Client: The target is an archaeal TATA-box-binding protein: MPRPKPHTKIENVVASVILNQRLDLDEIAATMPNVEFDPEQFPGLVYRLKKPKTATLIFNSGKMVCTGAKSEKEAKRAVHKIVKNIKEAGIEITGKPIIVVQNIVASASLGAELNLELAAMKLENTLYEPEQFPGLIYRMRDPKVVILLFGSGKLVITGAKFEPQIDEAAEKVMERLLELGVMRIPEGEDWETVEEPSKKRQPVKREQEEEEDEEDEDEE

The starting binder is a nanobody: QVQLQESGGGLVQAGGSLRLSCAASGTTFSPPIMGWYRQAPGKEREFVATIVLSDIIEYADSVKGRFTISRDNAKNTVYLQMNSLKPEDTAVYYCAVSRNARRPVEYWGQGTQVTVSS

The predicted pose of the binder on its target:
Amino acid sequence: MPRPKPHTKIENVVASVILNQRLDLDEIAATMPNVEFDPEQFPGLVYRLKKPKTATLIFNSGKMVCTGAKSEKEAKRAVHKIVKNIKEAGIEITGKPIIVVQNIVASASLGAELNLELAAMKLENTLYEPEQFPGLIYRMRDPKVVILLFGSGKLVITGAKFEPQIDEAAEKVMERLLELGVMRIPEGEDWETVEEPSKKRQPVKREQEEEEDEEDEDEE
Amino acid sequence: QVQLQESGGGLVQAGGSLRLSCAASGTTFSPPIMGWYRQAPGKEREFVATIVLSDIIEYADSVKGRFTISRDNAKNTVYLQMNSLKPEDTAVYYCAVSRNARRPVEYWGQGTQVTVSS
């Protein structure tokens, strides 16, 4: 029976934006709905969209950060919609936004429980402090991501810059965990490995725990 | 749950310098929005500085040119270098972070006291 592929789901995309143009945030706040701007509390304007459901900080330099998108395409659509809406309000924008994905957060399931204590002993570049956080923190070098592994076989993958890296990382860590013998295979199944694992000795780095970005829903 | 721990506060003479640090735990991805606020006795908490991602940096007018914000994403830490300190900089300084642009401040630190004597 061939092994199942990990199921992945993108939870949040963080994108930076450079508009290369100054913006009058007071004018935007006076003209447009669904924005918050209180420069005594924070120098950026909060622009909330319902579709796609996102929030974007906008600074007077024309730089922005968009959060809450569920794909790179969705993040780009949100930014273009914000720029379009500002133009339609009569505020001149001549620059084209340069949009760069800075972080993708995804969840995944391996479909099998993990022995986290054993994984922490065998897997390189890990930190496991269960009294502080129940997950094992794993820093993968290629793709360069950080993965939180939970005993249930649930994962959180963070730090990806491109969507294909999510599936690549999930598949690589699953293969590695199978090779190390730390997965509890469901009864009656035989999940193949594609290569025999090599044992490594790695200095253990102290690494912080990682969580998914949280998003609040706007109420209407 | 993100937890924040400030350090580096203290007593300093006017004209002196201090460096504040704030480490974020409970996340391995550095929050995109990090910043500093302060509250003097009997006053409202006020914005001091923010760094968004690595290239959007804003300061309150009262500290511009004297304070420098920076971050170390590998350590999930934000810093505030405070130079040319004045007695009016005396306050409790709070670290603040957010993972979500819907709320530019999602989590607050406990605060660290900075006292600038004449």

Where does it sit?

Consultant: Mostly on the target's β-strands. With each chain numbered sequentially, rather than by an antibody scheme, binder Thr28 and Phe29 in CDR1 lie near target Ile137, Leu148 and Thr158. CDR2 covers target Phe59, Lys63 and Val65, while CDR3 reaches target Arg48, Ala55 and Thr67. The framework meets the target loop from Gln41 to Pro43, and the target also has a long acidic tail. Every structure and binding verdict here comes from computation, not experiment.

Client: Call the best design so far the template. If Gly26→Ile + Asn100→Arg were the only difference from the start, would binding remain the same?

Consultant: No, it is predicted to increase, and this becomes the template. Binder Asn100 only grazes target Ala55 and Thr67, whereas Arg100 lies against target Glu214 and Glu215 and hydrogen-bonds to the latter's backbone. Binder Ile26 adds a light touch on target Gln132 and Phe133. A positive side chain plausibly suits the acidic tail, though either substitution could contribute.

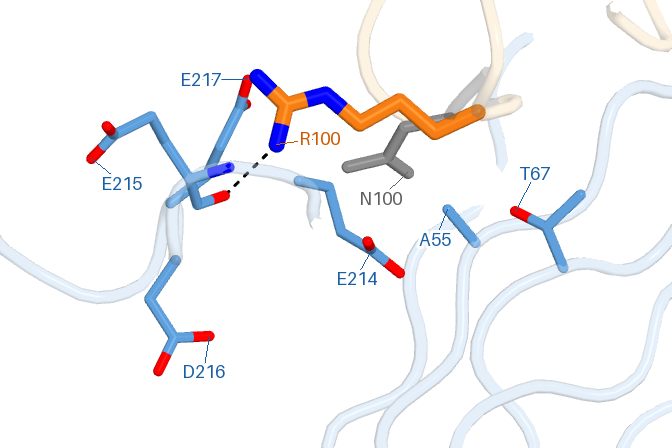
Asn100→Arg, with the old side chain gray, the new one orange, and target residues including Glu214 and Glu215 blue. Throughout, dashed lines are the polar contacts of just the one model drawn; the description keeps to bonds found in a majority of the models.

Client: Would you expect Leu53→Ile + Arg99→Leu to destabilise the complex?

Consultant: Yes, likely severely. In the template, binder Leu53 rests on target Ser16, Val65 and Gln102, and binder Arg99 brushes target Glu211 and Glu212. The variant cannot be placed reliably, so a poor fit for β-branched isoleucine and lost attraction to the tail are only possibilities.

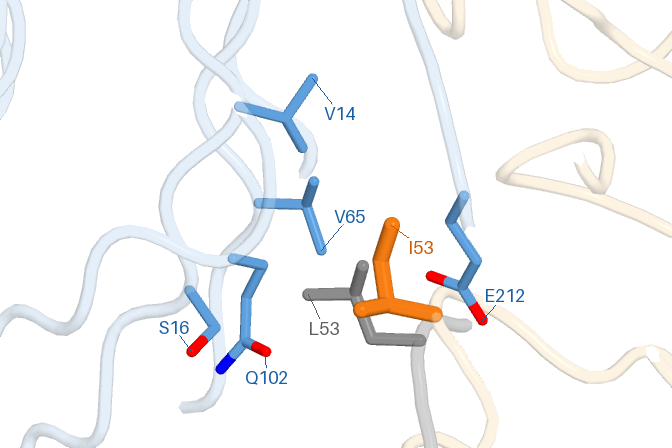
Leu53→Ile with target Ser16, Val65 and Gln102.

Client: What's the binding verdict on Arg100→Asp + Arg103→Thr?

Consultant: Unfavorable: much weaker predicted binding, with no dependable pose. Aspartate puts a negative charge where binder Arg100 meets target Glu214 and Glu215, which suggests repulsion. Binder Arg103 has no lasting contact, but replacing it removes another positive charge.

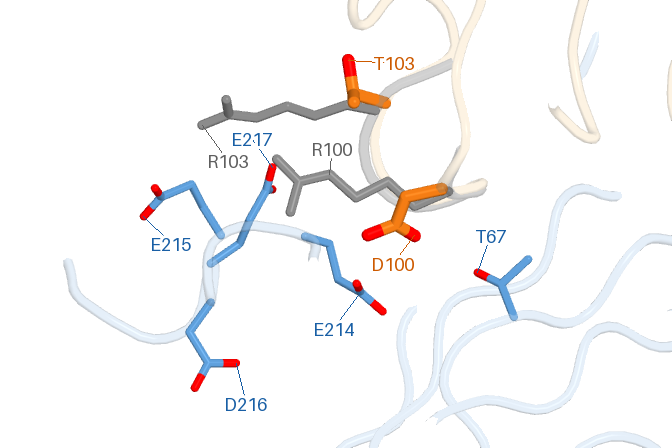
Arg100→Asp + Arg103→Thr laid onto the template's pose, with target Glu214, Glu215 and Asp216.

Client: With only Ser30→Arg + Ser54→Asp added, would binding stay the same?

Consultant: No, it is expected to increase, and both substitutions join the template. Neither binder position holds a steady target contact before or after. Binder Phe47 gains packing against target Gln41, but the contacts do not really explain the improvement.

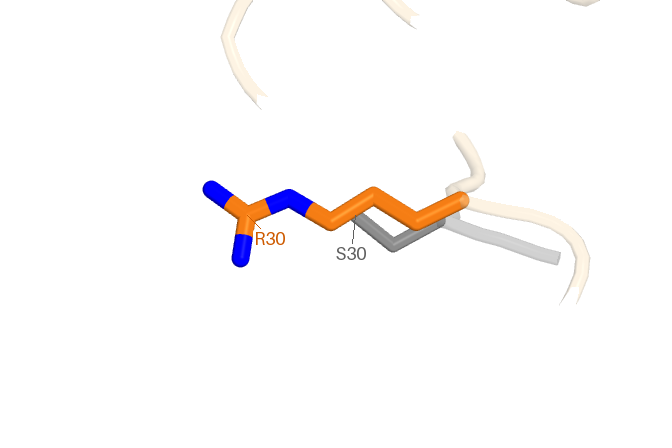
Ser30→Arg, with no target residue close enough to draw.

Client: Would Glu58→Ile + Arg102→Thr destabilise the complex?

Consultant: Yes, it is likely much less stable. Binder Ile58 keeps the packing on target Pro43 and Phe59. Binder Thr102 still touches target Arg48 and Ala55, but lacks arginine's backbone hydrogen bond to Arg48 and salt bridge with target Asp216. The nanobody shifts, separating its Val52 from target Val65 and its Phe47 from target Gln41. The lost polar links may help hold it in place.

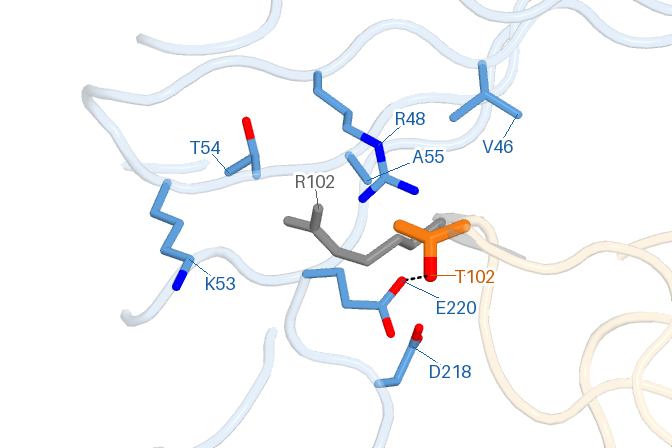
Arg102→Thr with target Arg48, Ala55 and Asp218.

Client: What's the verdict on Arg99→Ile + Arg102→Ser?

Consultant: Unfavorable: far weaker computed binding. In the template, these binder arginines form salt bridges with target Glu210 and Asp216, respectively. Neutral side chains cannot do that, a plausible cause, although the variant's placement is too uncertain to inspect.

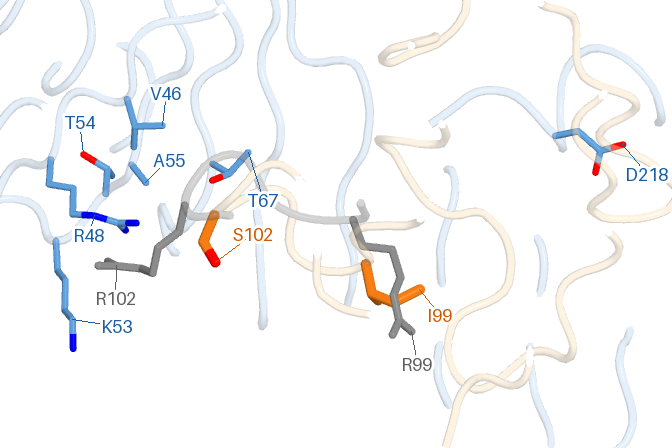
Arg99→Ile + Arg102→Ser with target Arg48, Ala55 and Thr67.

Client: If Ile26→Leu + Leu53→Tyr were the only difference, would binding be unchanged?

Consultant: No, it is predicted to fall sharply, and no clear pose emerges. Binder Ile26 has no persistent contact in this template, so suspicion falls on tyrosine, which may be too bulky for leucine's place against target Ser16, Val65 and Gln102. The pairing leaves that unproven.

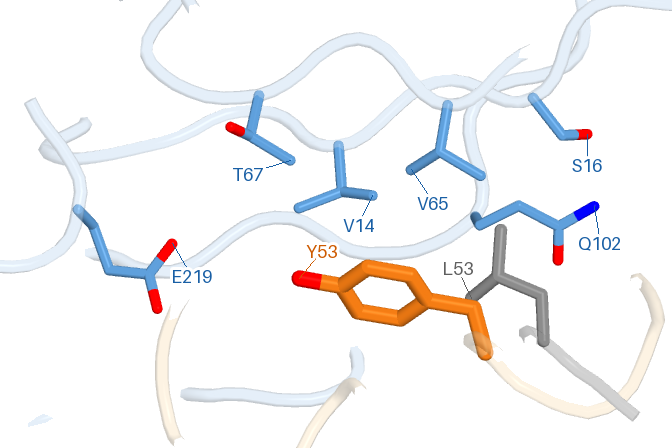
Leu53→Tyr with target Val14, Ser16, Val65 and Gln102.

Client: Do you expect Thr28→Phe + Arg102→Ser to destabilise the complex?

Consultant: Yes, it is likely destabilised. Binder Phe28 loses threonine's packing on target Ile137 and Leu148. Binder Ser102 keeps the backbone hydrogen bond to target Arg48 and touches target Asp218, but the Asp216 salt bridge goes. In the shifted pose, binder Phe29 picks up target Ile137, while binder Ile33 and Leu53 leave target Leu57 and Ser16. Binder Glu44 also nears target Glu40, a possible repulsion.

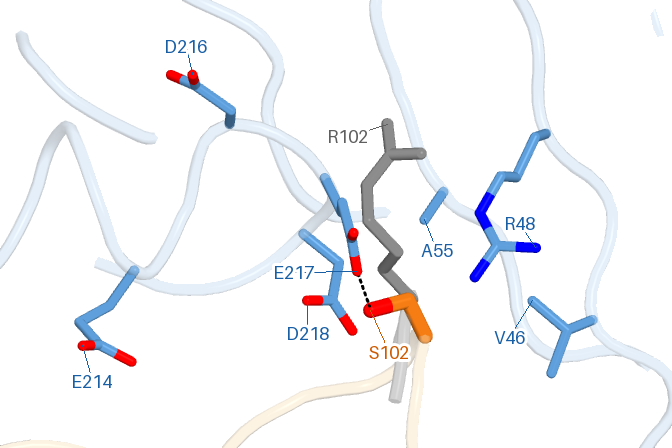
Arg102→Ser with target Arg48, Asp216 and Asp218.

Client: How is binding judged for Arg100→Lys + Arg102→His?

Consultant: Unfavorably: it is modelled as weaker. Binder Lys100 stays positive, yet loses the salt bridge with target Glu214 and merely skims target Thr67. Binder His102 packs against target Arg48 and Ala55 without arginine's hydrogen bond or salt bridge. The pose moves, and binder Pro104 leaves target Val46. Arginine's reach may matter as well as its charge.

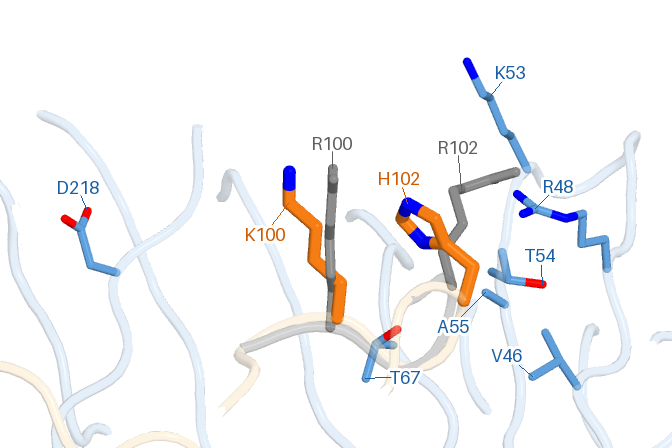
Arg100→Lys + Arg102→His with target Arg48, Ala55 and Thr67.

Client: Would binding remain the same with Thr28→Phe + Arg100→Asp?

Consultant: No, a large decrease is predicted. Binder Phe28 again abandons target Ile137 and Leu148, just brushing target Asp213. Binder Asp100 finds no steady partner, where arginine pairs with target Glu214. The nanobody shifts, taking its Glu58 off target Pro43 and its Ala101 off target Ala55. Both added bulk and reversed charge could be responsible.

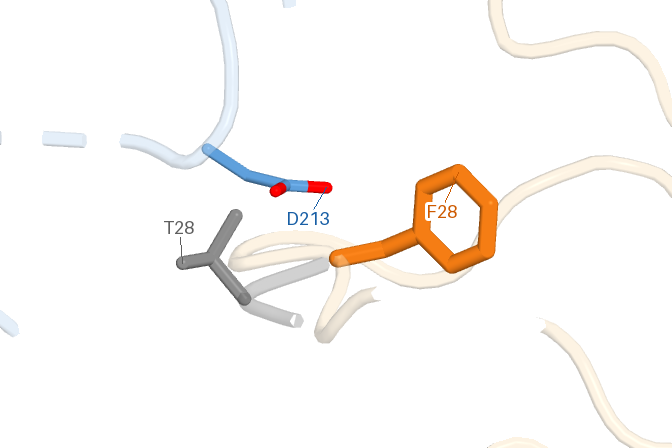
Thr28→Phe with target Asp213, the old binder laid onto the new pose.

Client: Would you expect Ile56→Glu + Ala101→Ile to destabilise the complex?

Consultant: Yes, probably greatly, and the variant has no trustworthy pose. Binder Ala101 nestles against target Ala55, Thr56, Leu57 and Thr67, its backbone hydrogen-bonded to Thr67, so isoleucine may not fit. Glutamate at binder position 56 could pair with target Lys63, but would make a poorer hydrophobic partner for target Phe59.

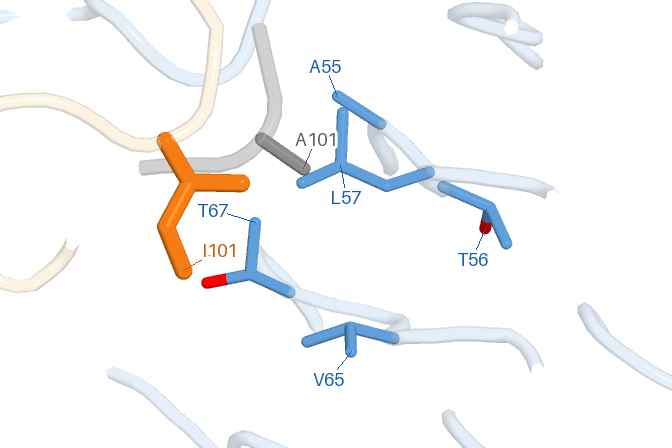
Ala101→Ile with target Ala55, Thr56, Leu57 and Thr67.

Client: What's the binding verdict on Thr28→Asp + Thr50→Tyr?

Consultant: Unfavorable: much weaker expected binding. Without a reliable placement, I can only reason from the template. Binder Asp28 would bring charge to the target's hydrophobic Ile137 and Leu148, and binder Tyr50 might crowd target Phe42 and Pro43, where the smaller threonine sits.

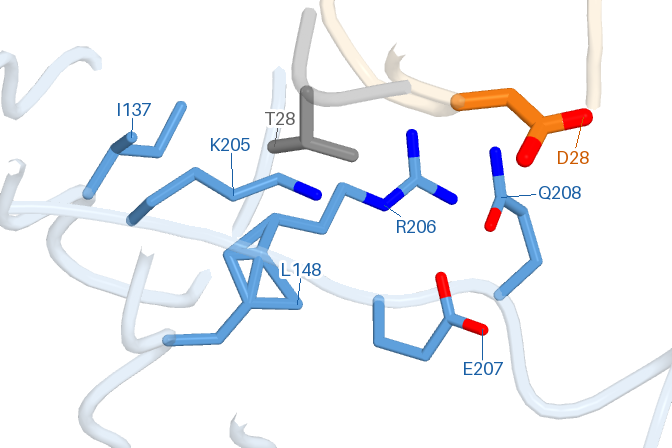
Thr28→Asp laid onto the template's pose, with target Ile137, Leu148 and Arg206.

Client: If only Asp55→Arg + Glu58→His changed, would binding stay the same?

Consultant: No, it is computed to drop steeply, leaving the pose unresolved. Binder Asp55 makes a backbone hydrogen bond to target Lys63, so arginine there could bring like charges together. Histidine may also disturb binder Glu58's fit against target Pro43 and Phe59.

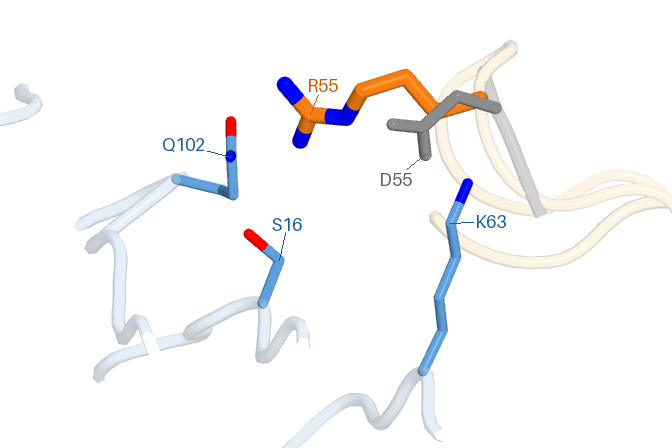
Asp55→Arg laid onto the template's pose, with target Ser16, Lys63 and Gln102.

Client: Would Thr27→Asn + Pro31→Phe destabilise the complex?

Consultant: No, the complex is likely stabilised, and this becomes the template. Binder Thr27 lightly touches target Ile137 and Arg139, whereas Asn27 has no steady contact, and neither does either residue at binder position 31. Replacing proline could change the shape CDR1 prefers, but the contacts offer no explanation.

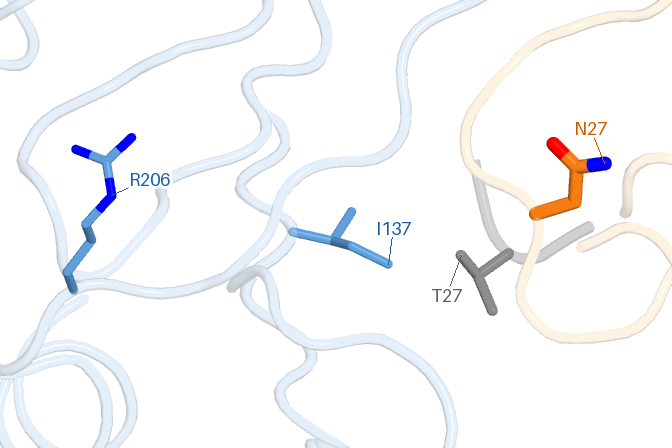
Thr27→Asn with target Ile137 and Arg206.

Client: What's the verdict on Arg99→Gly + Arg102→Lys?

Consultant: Unfavorable: far weaker predicted binding. Binder Gly99 loses arginine's contact with target Glu212. Binder Lys102 retains the backbone hydrogen bond to target Arg48 but not the packing on Arg48 and Ala55. Binder Ala101 also loses target Ala55 and Thr56, and binder Asp55 loses the salt bridge it makes with target Lys63 in this template. A more flexible CDR3 is one possible cause.

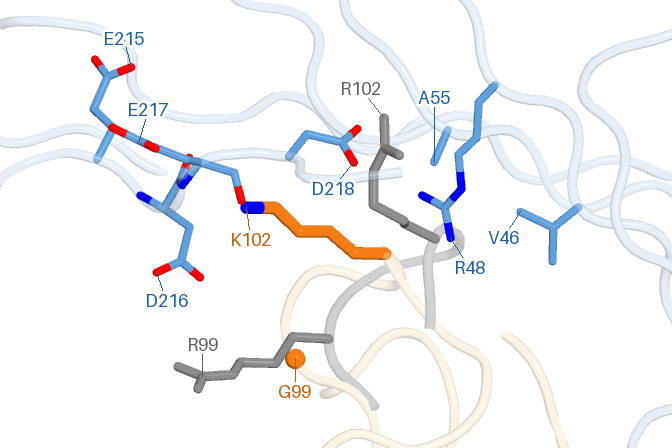
Arg99→Gly + Arg102→Lys with target Arg48, Ala55 and Asp216.

Client: Would binding be unchanged by Thr28→Val + Arg102→Tyr?

Consultant: No, it is predicted to decrease greatly, with no credible pose. Valine is close to threonine in size and might seem suited to target Ile137 and Leu148, though it lacks the hydroxyl. Tyrosine replaces a flexible, charged chain beside target Arg48 and Ala55 with a rigid ring. Their effects cannot be separated.

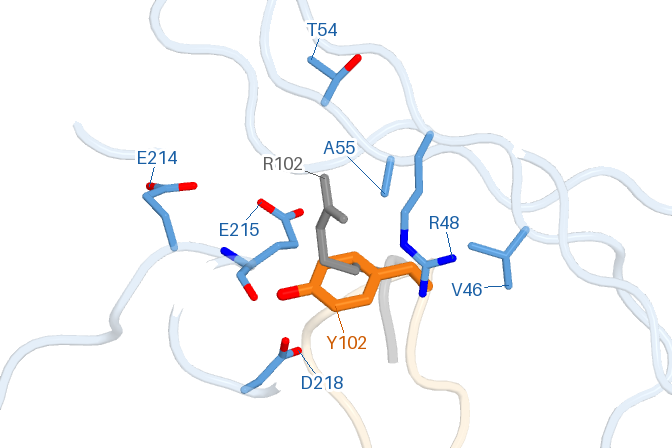
Arg102→Tyr laid onto the template's pose, with target Val46, Arg48 and Ala55.

Client: Would you expect Ile56→Tyr + Glu106→Asp to destabilise the complex?

Consultant: Yes, likely by a wide margin. Binder Tyr56 still lies against target Phe59 and Lys63, and binder position 106 has no steady contact either way. However, binder Asp55 loses its backbone hydrogen bond to target Lys63, and binder Glu58 and Arg102 lose target Phe59 and Ala55, respectively. The larger ring may keep its own contacts at its neighbours' expense.

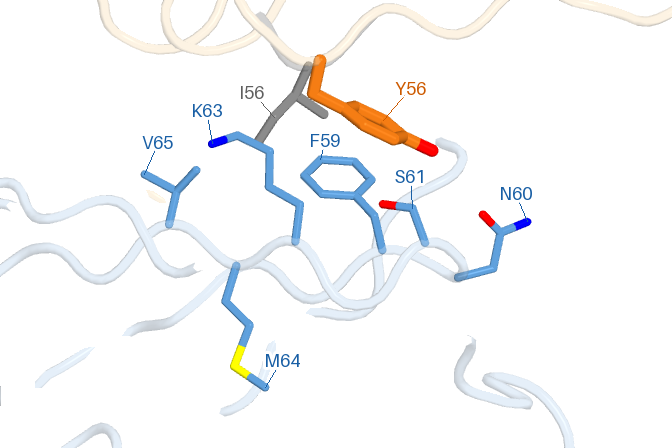
Ile56→Tyr with target Phe59, Lys63 and Val65.

Client: Which design is best overall?

Consultant: The one carrying Gly26→Ile + Thr27→Asn + Ser30→Arg + Pro31→Phe + Ser54→Asp + Asn100→Arg. It is predicted to bind far better than the start, with a confidently modelled interface.

Its sequence is: QVQLQESGGGLVQAGGSLRLSCAASINTFRFPIMGWYRQAPGKEREFVATIVLDDIIEYADSVKGRFTISRDNAKNTVYLQMNSLKPEDTAVYYCAVSRRARRPVEYWGQGTQVTVSS

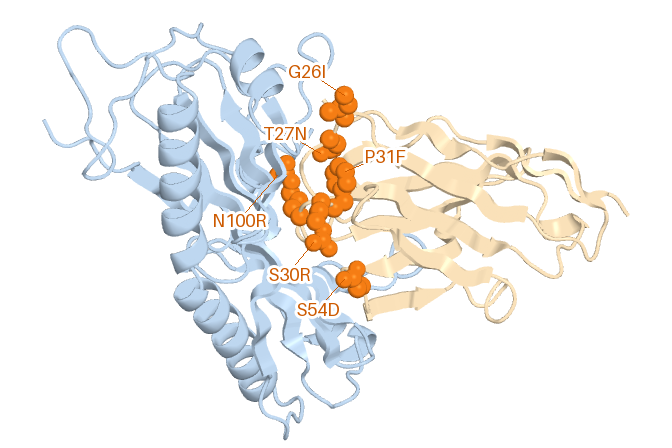
The whole final complex, with the target pale blue, the binder pale orange, and side chains that differ from the start as orange spheres.

Client: So what does this target want from a binder?

Consultant: The predictions favor preserving the central packing: binder Ile33, Phe47, Thr50 and Pro104 around target Phe42 and Pro43, and aliphatic binder Val52, Leu53 and Ile56 across target Phe59 and Val65, with binder Glu58 alongside. They favor small side chains at binder Thr28, by target Ile137 and Leu148, and at binder Ala101, by target Thr67, plus acidic binder Asp55 facing target Lys63.

They also favor arginine at binder positions 99, 100 and 102, plausibly because of the acidic tail. Those tail contacts vary between models, however, and Arg100 has no steady one in the final design. Every design replacing binder Arg102 fares worse, even though it sits near the like-charged target Arg48.

Since the substitutions come in pairs, these preferences are inferences. The predicted gains come from positions with little or no initial contact, while the things to avoid are extra bulk at packed positions, new charge against hydrophobic patches, and loss of the CDR3 arginines.